Designing a minibinder against a Uma2 family endonuclease

The target is a Uma2 family endonuclease from Hydrogenophaga sp., or possibly one domain of it.

Target sequence: MSLPLPNTPLTAAEYLEWEATQETRSEFINGQVYAMAGGTLAHNAATLATGASLRQHLKGGPCRAFVSDVRVRVQASNSFFYPDVVVACQPTELADPQSMALAEPKVIVEVLSPSTAAFDRGGKFAHYRLLDSLQEYVLIDPDTAQVDVFRRNAANRWELFPSMGASASVELASVELASVGWVGVVADLLE

Starting binder, 90 residues: GSESREYARQAVEIAEEILENADGDDDELRDLIEELIEVAERVLETVDDPGSQEIQKLRRLVERLRKALEAGKPNPNMMNVVKAIRNILQ

The site centres on target strands bearing S174, E176 and G181 to V185, flanked by helical residues Q56, H57, L172 and D188. The binder meets it with helices 3 and 4. All structures and binding outcomes here are computed, not measured. Each mutant is made from, and compared with, the best design so far, called the template.

1. Do E54R, K57A, R60Q and N77G together improve complementarity with the target? Prediction: No, binding worsens greatly. In the template, E54 hydrogen-bonds to target S167, K57 to the backbone of target S163 and S174, and N77 to that of target G181 and V183, while R60 forms a salt bridge with target E176. The mutant cannot be placed reliably. Disturbing so many polar contacts probably costs too much, but no single edit can be blamed.

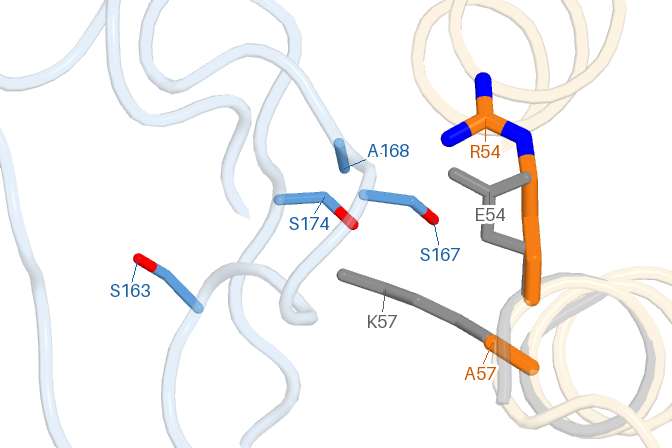
K57A and E54R on the template's pose near target S163, S167 and S174, with old side chains gray, new ones orange and target residues blue. Throughout, dashed lines are the polar contacts of just the one model drawn; the description keeps to bonds found in a majority of the models.

2. Does the R64I mutant bind less well than the template? Prediction: Yes, far less well. R64, on helix 3, rests against target V183, and with isoleucine no dependable pose emerges. A hydrophobic side chain seems a natural partner for valine, so this contact does not explain the loss.

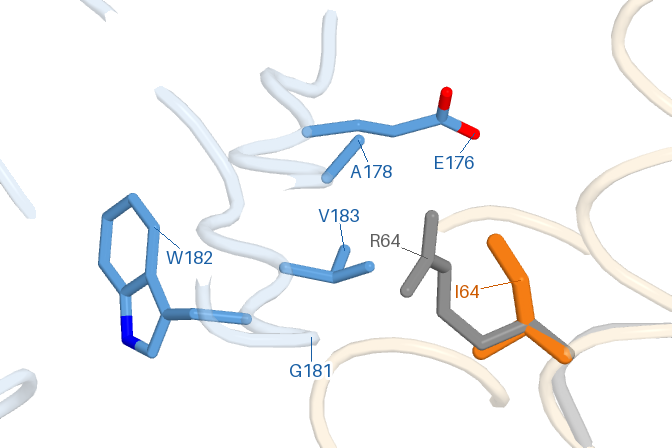
R64I on the template's pose, near target E176 and V183.

3. What is the impact of N77T on binding strength? Prediction: It decreases sharply. N77, on helix 4, lies against target H57 and W182 and hydrogen-bonds to the backbone of target G181 and V183. The mutant's placement is uncertain. Threonine is shorter and branched, and probably cannot reproduce the bonds of asparagine's amide.

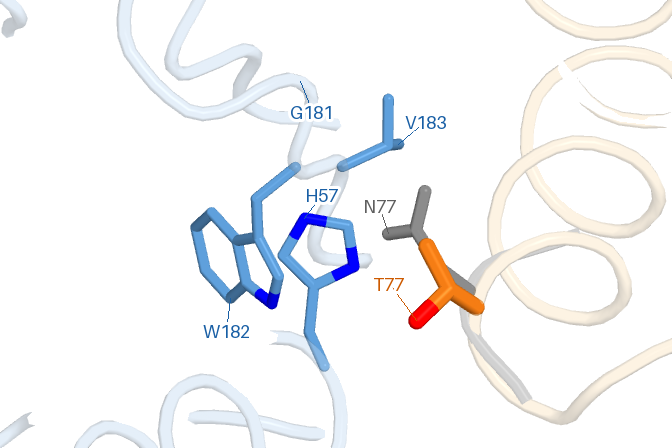
N77T on the template's pose, near target H57, G181 and V183.

4. Does P76S improve complementarity at the interface? Prediction: Yes, binding improves. Both proline and serine sit against target Q56, so the contacts leave the gain unexplained. Serine may let this part of helix 4 settle more freely. This mutant becomes the template.

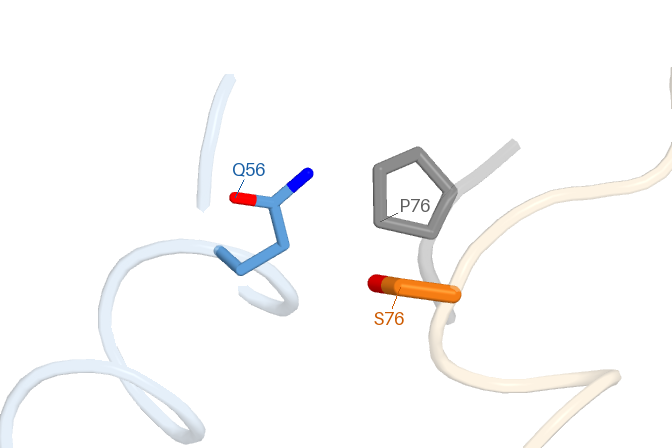
P76S beside target Q56.

5. With S76 in place, does the R64I mutant bind less well than the template? Prediction: Yes, far less well. Where R64 meets target V183, I64 instead lies against target E14, E17 and W18, with the binder in a different pose. Isoleucine alone again seems unable to hold the binder at the original site.

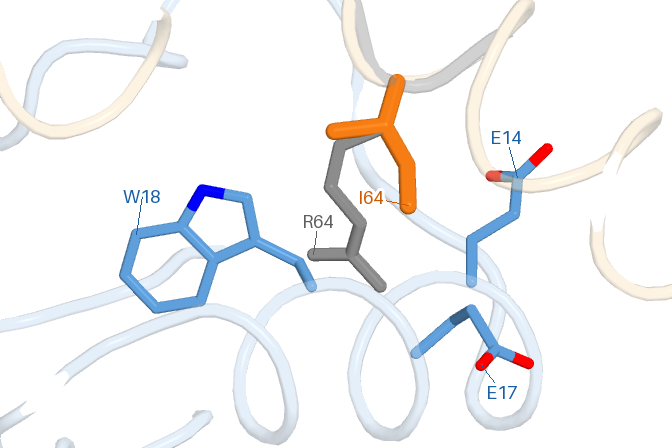
R64I near target E14, E17 and W18, with the template laid onto the mutant's pose.

6. How do R64L, A68M, K83V and A84W together affect binding strength? Prediction: It falls steeply. In the template, R64 contacts target V183, and K83 rests on target V185 while pairing with target D188. A68 has no steady contact, and A84 only grazes target V183 and V185. No convincing complex forms. The lost salt bridge or tryptophan's bulk could be responsible, but the edits cannot be separated.

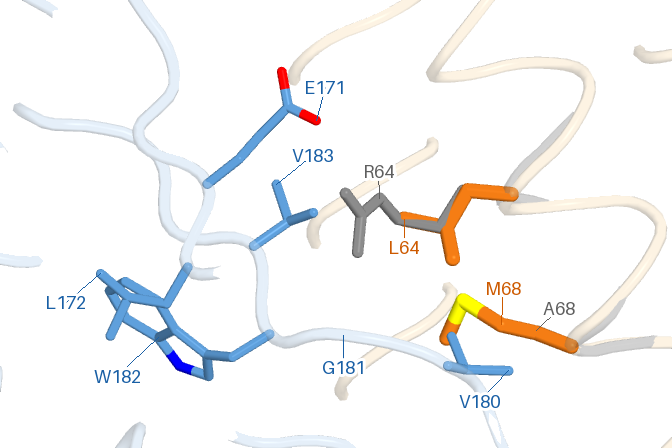
R64L and A68M on the template's pose, near target G181, W182 and V183.

7. Do R5E, K57Q, R64I and V81I together improve complementarity? Prediction: Yes, binding improves. K57 by now only brushes target S163, whereas Q57 lies against target M164 and hydrogen-bonds to the backbone of target G165. I64 keeps arginine's contact with target V183 and adds target E176. I81, like valine, meets target V183. Position 5, on helix 1, has no steady contact either way, and S76 loses target Q56. The gain belongs to the set, which carries forward as the template. R64I, damaging alone, evidently depends on its surroundings.

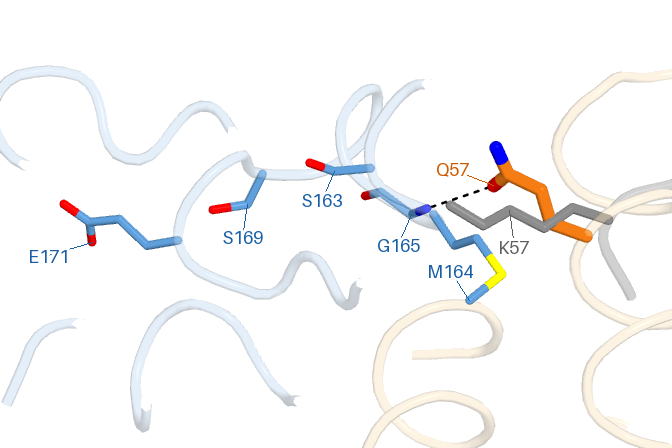
K57Q near target S163, M164 and G165.

8. Does the Q57K mutant bind less well than the template? Prediction: Yes, far less well. Restoring lysine gives up the contacts with target M164 and G165, leaves only a faint touch on target S163, and shifts the pose. This reversal shows that K57Q matters within the previous set. A long, charged side chain seems poorly suited to this uncharged target loop.

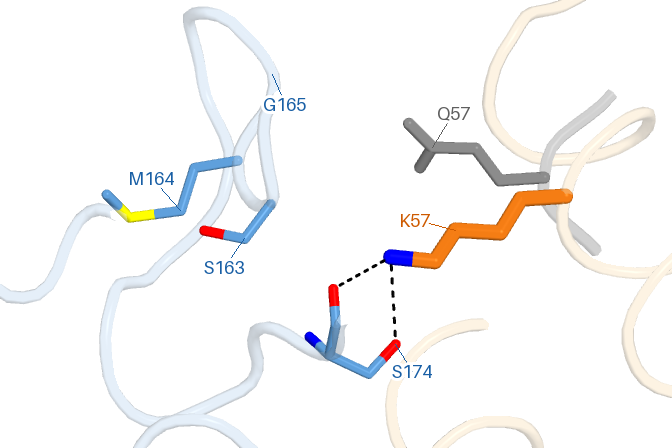
Q57K near target S163, M164 and G165.

9. What do E54L, R60K, I81H and N87Q together do to binding strength? Prediction: It decreases greatly. The template has E54 hydrogen-bonded to target S167, R60 paired with target E176, and I81 against target V183. N87 lies on target L172 and bonds to its backbone. The mutant has no trustworthy pose. Lysine and glutamine preserve chemistry but alter reach, which may matter, though neither edit is isolated.

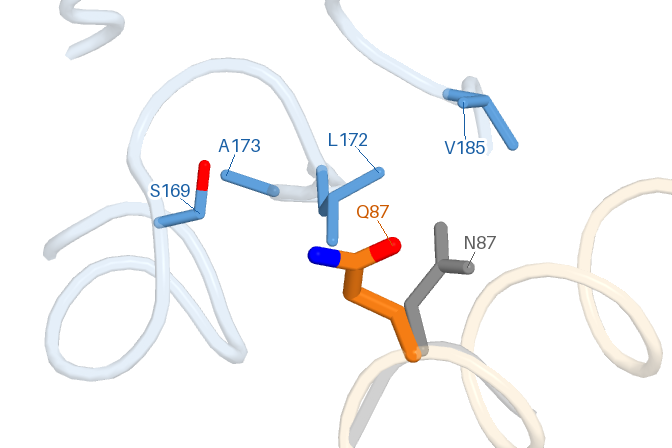
N87Q on the template's pose, near target S169, L172 and V185.

10. Do Q57M, I64V, K83M and A84S together improve the fit to the target? Prediction: No, binding worsens greatly, and the binder's position is unresolved. Methionine cannot supply Q57's hydrogen bond to target G165 or K83's salt bridge to target D188. Valine offers less surface than I64 to target E176 and V183, while A84 only skims target S174. Several losses may add up, but their shares are unknown.

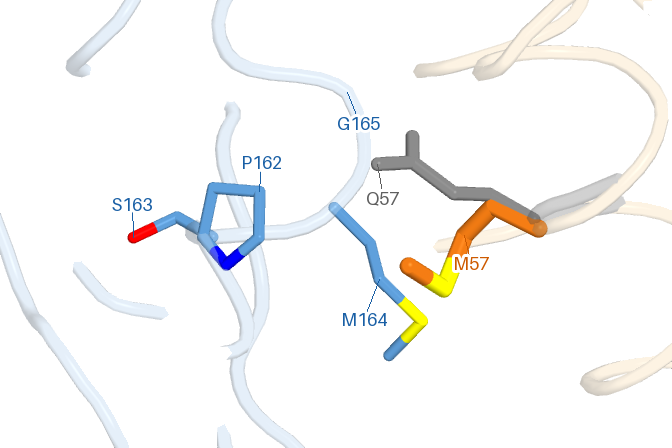
Q57M on the template's pose, near target M164 and G165.

11. Does the N80Y mutant bind less well than the template? Prediction: Yes, far less well. N80, on helix 4, hydrogen-bonds to the backbone of target V183, and the mutant finds no reliable placement. A compact amide suits a strand's exposed backbone, whereas tyrosine's ring probably crowds it and puts its hydroxyl too far out.

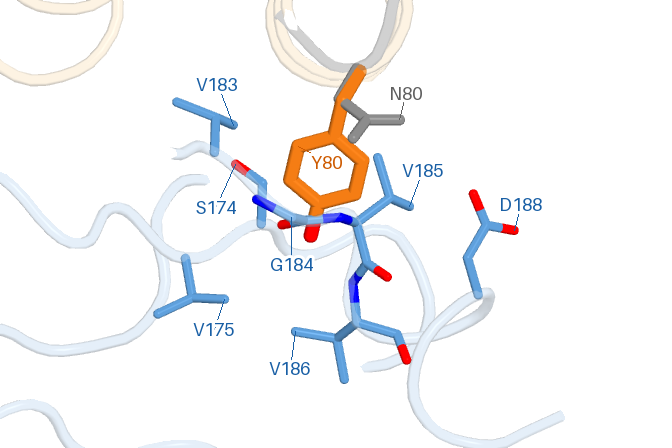
N80Y on the template's pose, near target V183, G184 and V185.

12. What is the impact of R60Y on binding strength? Prediction: It drops sharply. Y60 lies against target E176 and hydrogen-bonds to it, but the salt bridge is gone, and binder I64 loses its own contact with that glutamate. A neutral hydrogen bond appears to be a poor substitute for the charge pair.

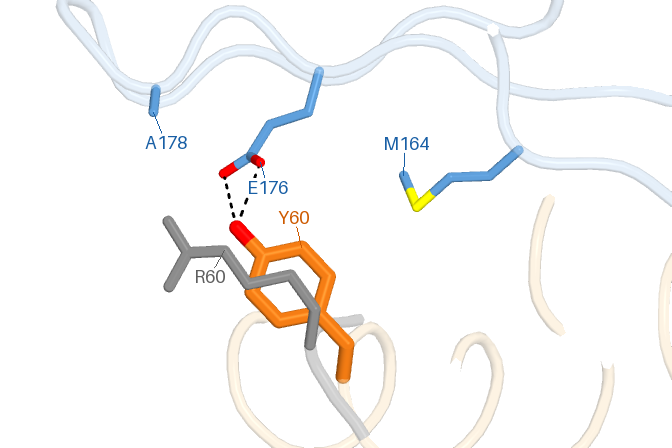
R60Y near target M164, E176 and A178.

13. Does N77I improve complementarity at the interface? Prediction: No, binding worsens greatly, with no credible pose. Isoleucine might cover target H57 as N77 does, but its side chain cannot bond to the backbone of target G181 and V183. Together with N77T, this suggests that the amide and its geometry are what count.

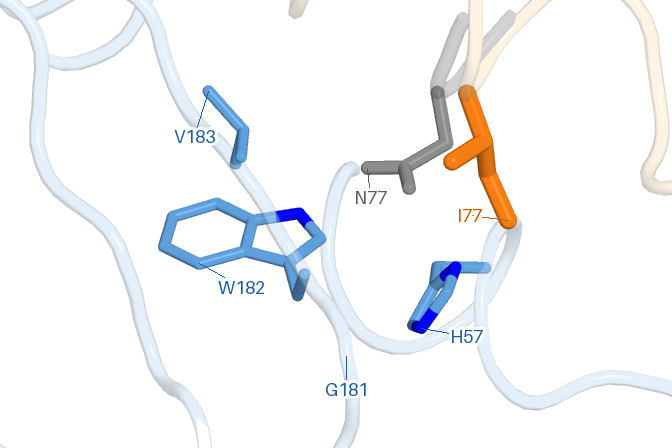
N77I on the template's pose, near target H57, G181 and V183.

14. Does the R60I mutant bind less well than the template? Prediction: Yes, far less well. Isoleucine offers neither charge nor a hydrogen bond to replace the salt bridge with target E176, and the mutant cannot be docked with confidence. As with tyrosine, the likely cost is leaving that carboxylate without its positive partner.

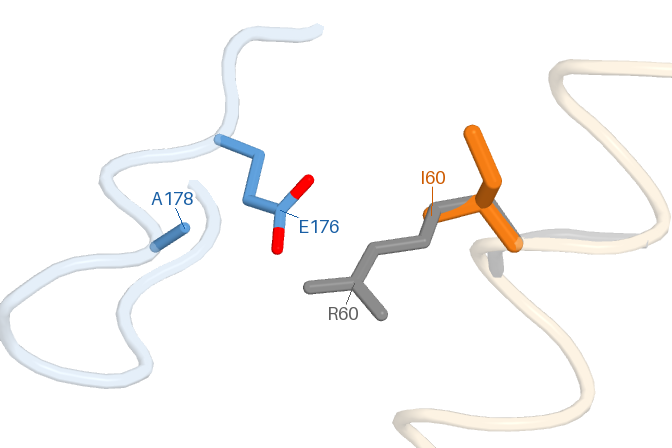
R60I on the template's pose, near target E176 and A178.

15. How does I88K affect binding strength? Prediction: It decreases greatly. I88, late in helix 4, rests against target G165. K88 makes no lasting target contact, and the pose moves. Glycine leaves the loop's backbone exposed, and a nonpolar side chain probably lies against it more comfortably than a charged one.

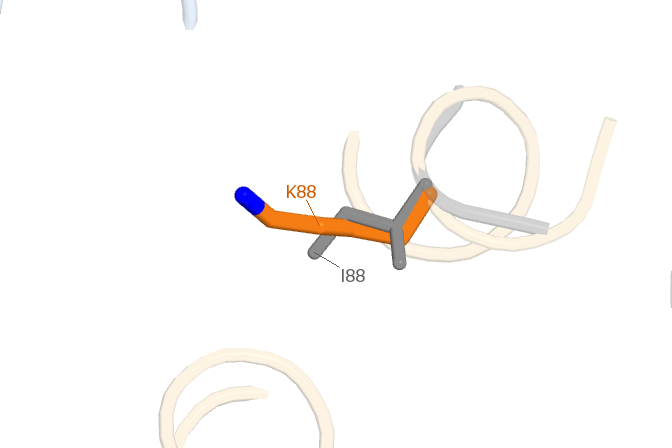
I88K, with the template laid onto the mutant's pose and no target residue close enough to draw.

16. Does Q57S improve complementarity with the target? Prediction: Yes, binding improves. S57 retains the contact with target M164 but lacks the hydrogen bond to target G165, so that bond is dispensable. The contacts alone do not explain the gain, though a small, neutral side chain may let helix 3 sit more easily against the loop. This mutant becomes the template.

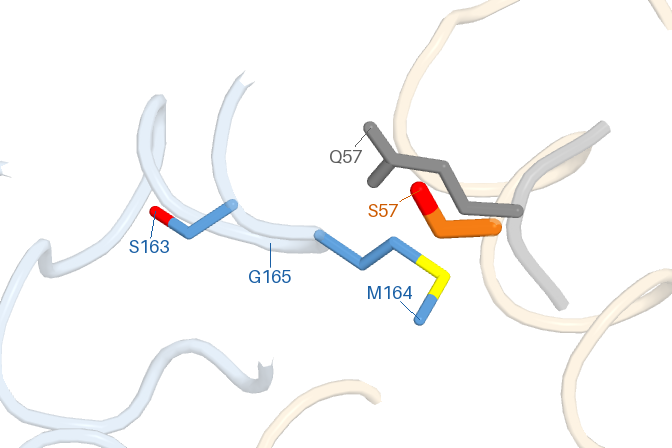
Q57S near target S163, M164 and G165.

17. Does the A84I mutant bind less well than the template? Prediction: Yes, far less well. A84 only grazes target S174 and V185. I84 presses on target S169 and V185, but neighbouring binder K83 loses its contact with that valine. The added bulk seems to displace existing packing, so new contacts need not mean a better fit.

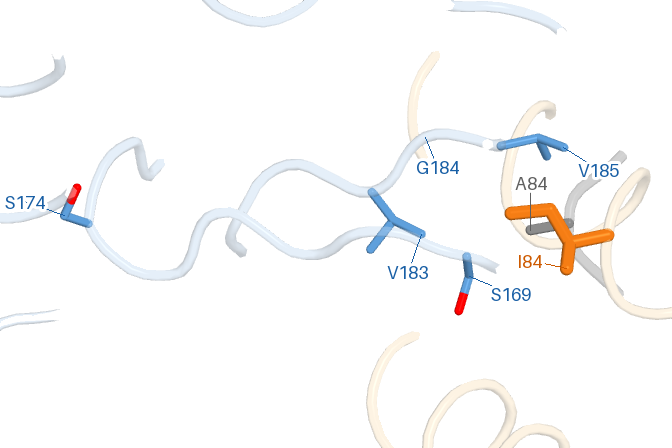
A84I near target S169, S174 and V185.

The best design overall is mutant 16, which differs from the start by R5E, K57S, R64I, P76S and V81I. It is predicted to bind far better than the starting design, with a confidently modelled interface.

Final sequence: GSESEEYARQAVEIAEEILENADGDDDELRDLIEELIEVAERVLETVDDPGSQEIQSLRRLVEILRKALEAGKPNSNMMNIVKAIRNILQ

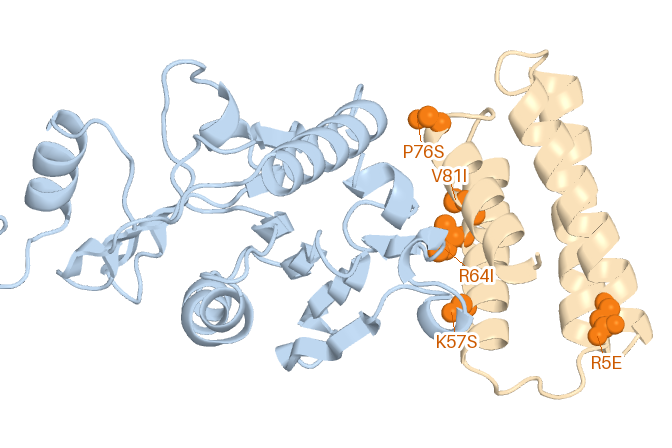
The whole final complex, with the target pale blue, the binder pale orange and side chains that differ from the start as orange spheres.

For this target, the predictions favor a binder that pairs with exposed backbone and acidic side chains around a small hydrophobic patch. Asparagines at binder positions 77 and 80 bond to the strand carrying target G181 and V183, and arginine at 60 pairs with target E176. Every single replacement tried at these positions greatly weakens predicted binding. Binder K83, pairing with target D188, and N87, bonding to target L172, also carry the interface, although they are changed only in groups.

Binder I64 and I81 cover target V183, with I64 favored only in combination with other edits. Binder S57, R60 and L61 meet target M164, and position 57 does best small and neutral. The predictions also favor serine over proline at 76, alanine over isoleucine at 84, and isoleucine over lysine at 88. They argue against lysine at 57, removing the charge at 60, trading the asparagines at 77 and 80 for branched or aromatic side chains, and adding bulk simply to gain contacts.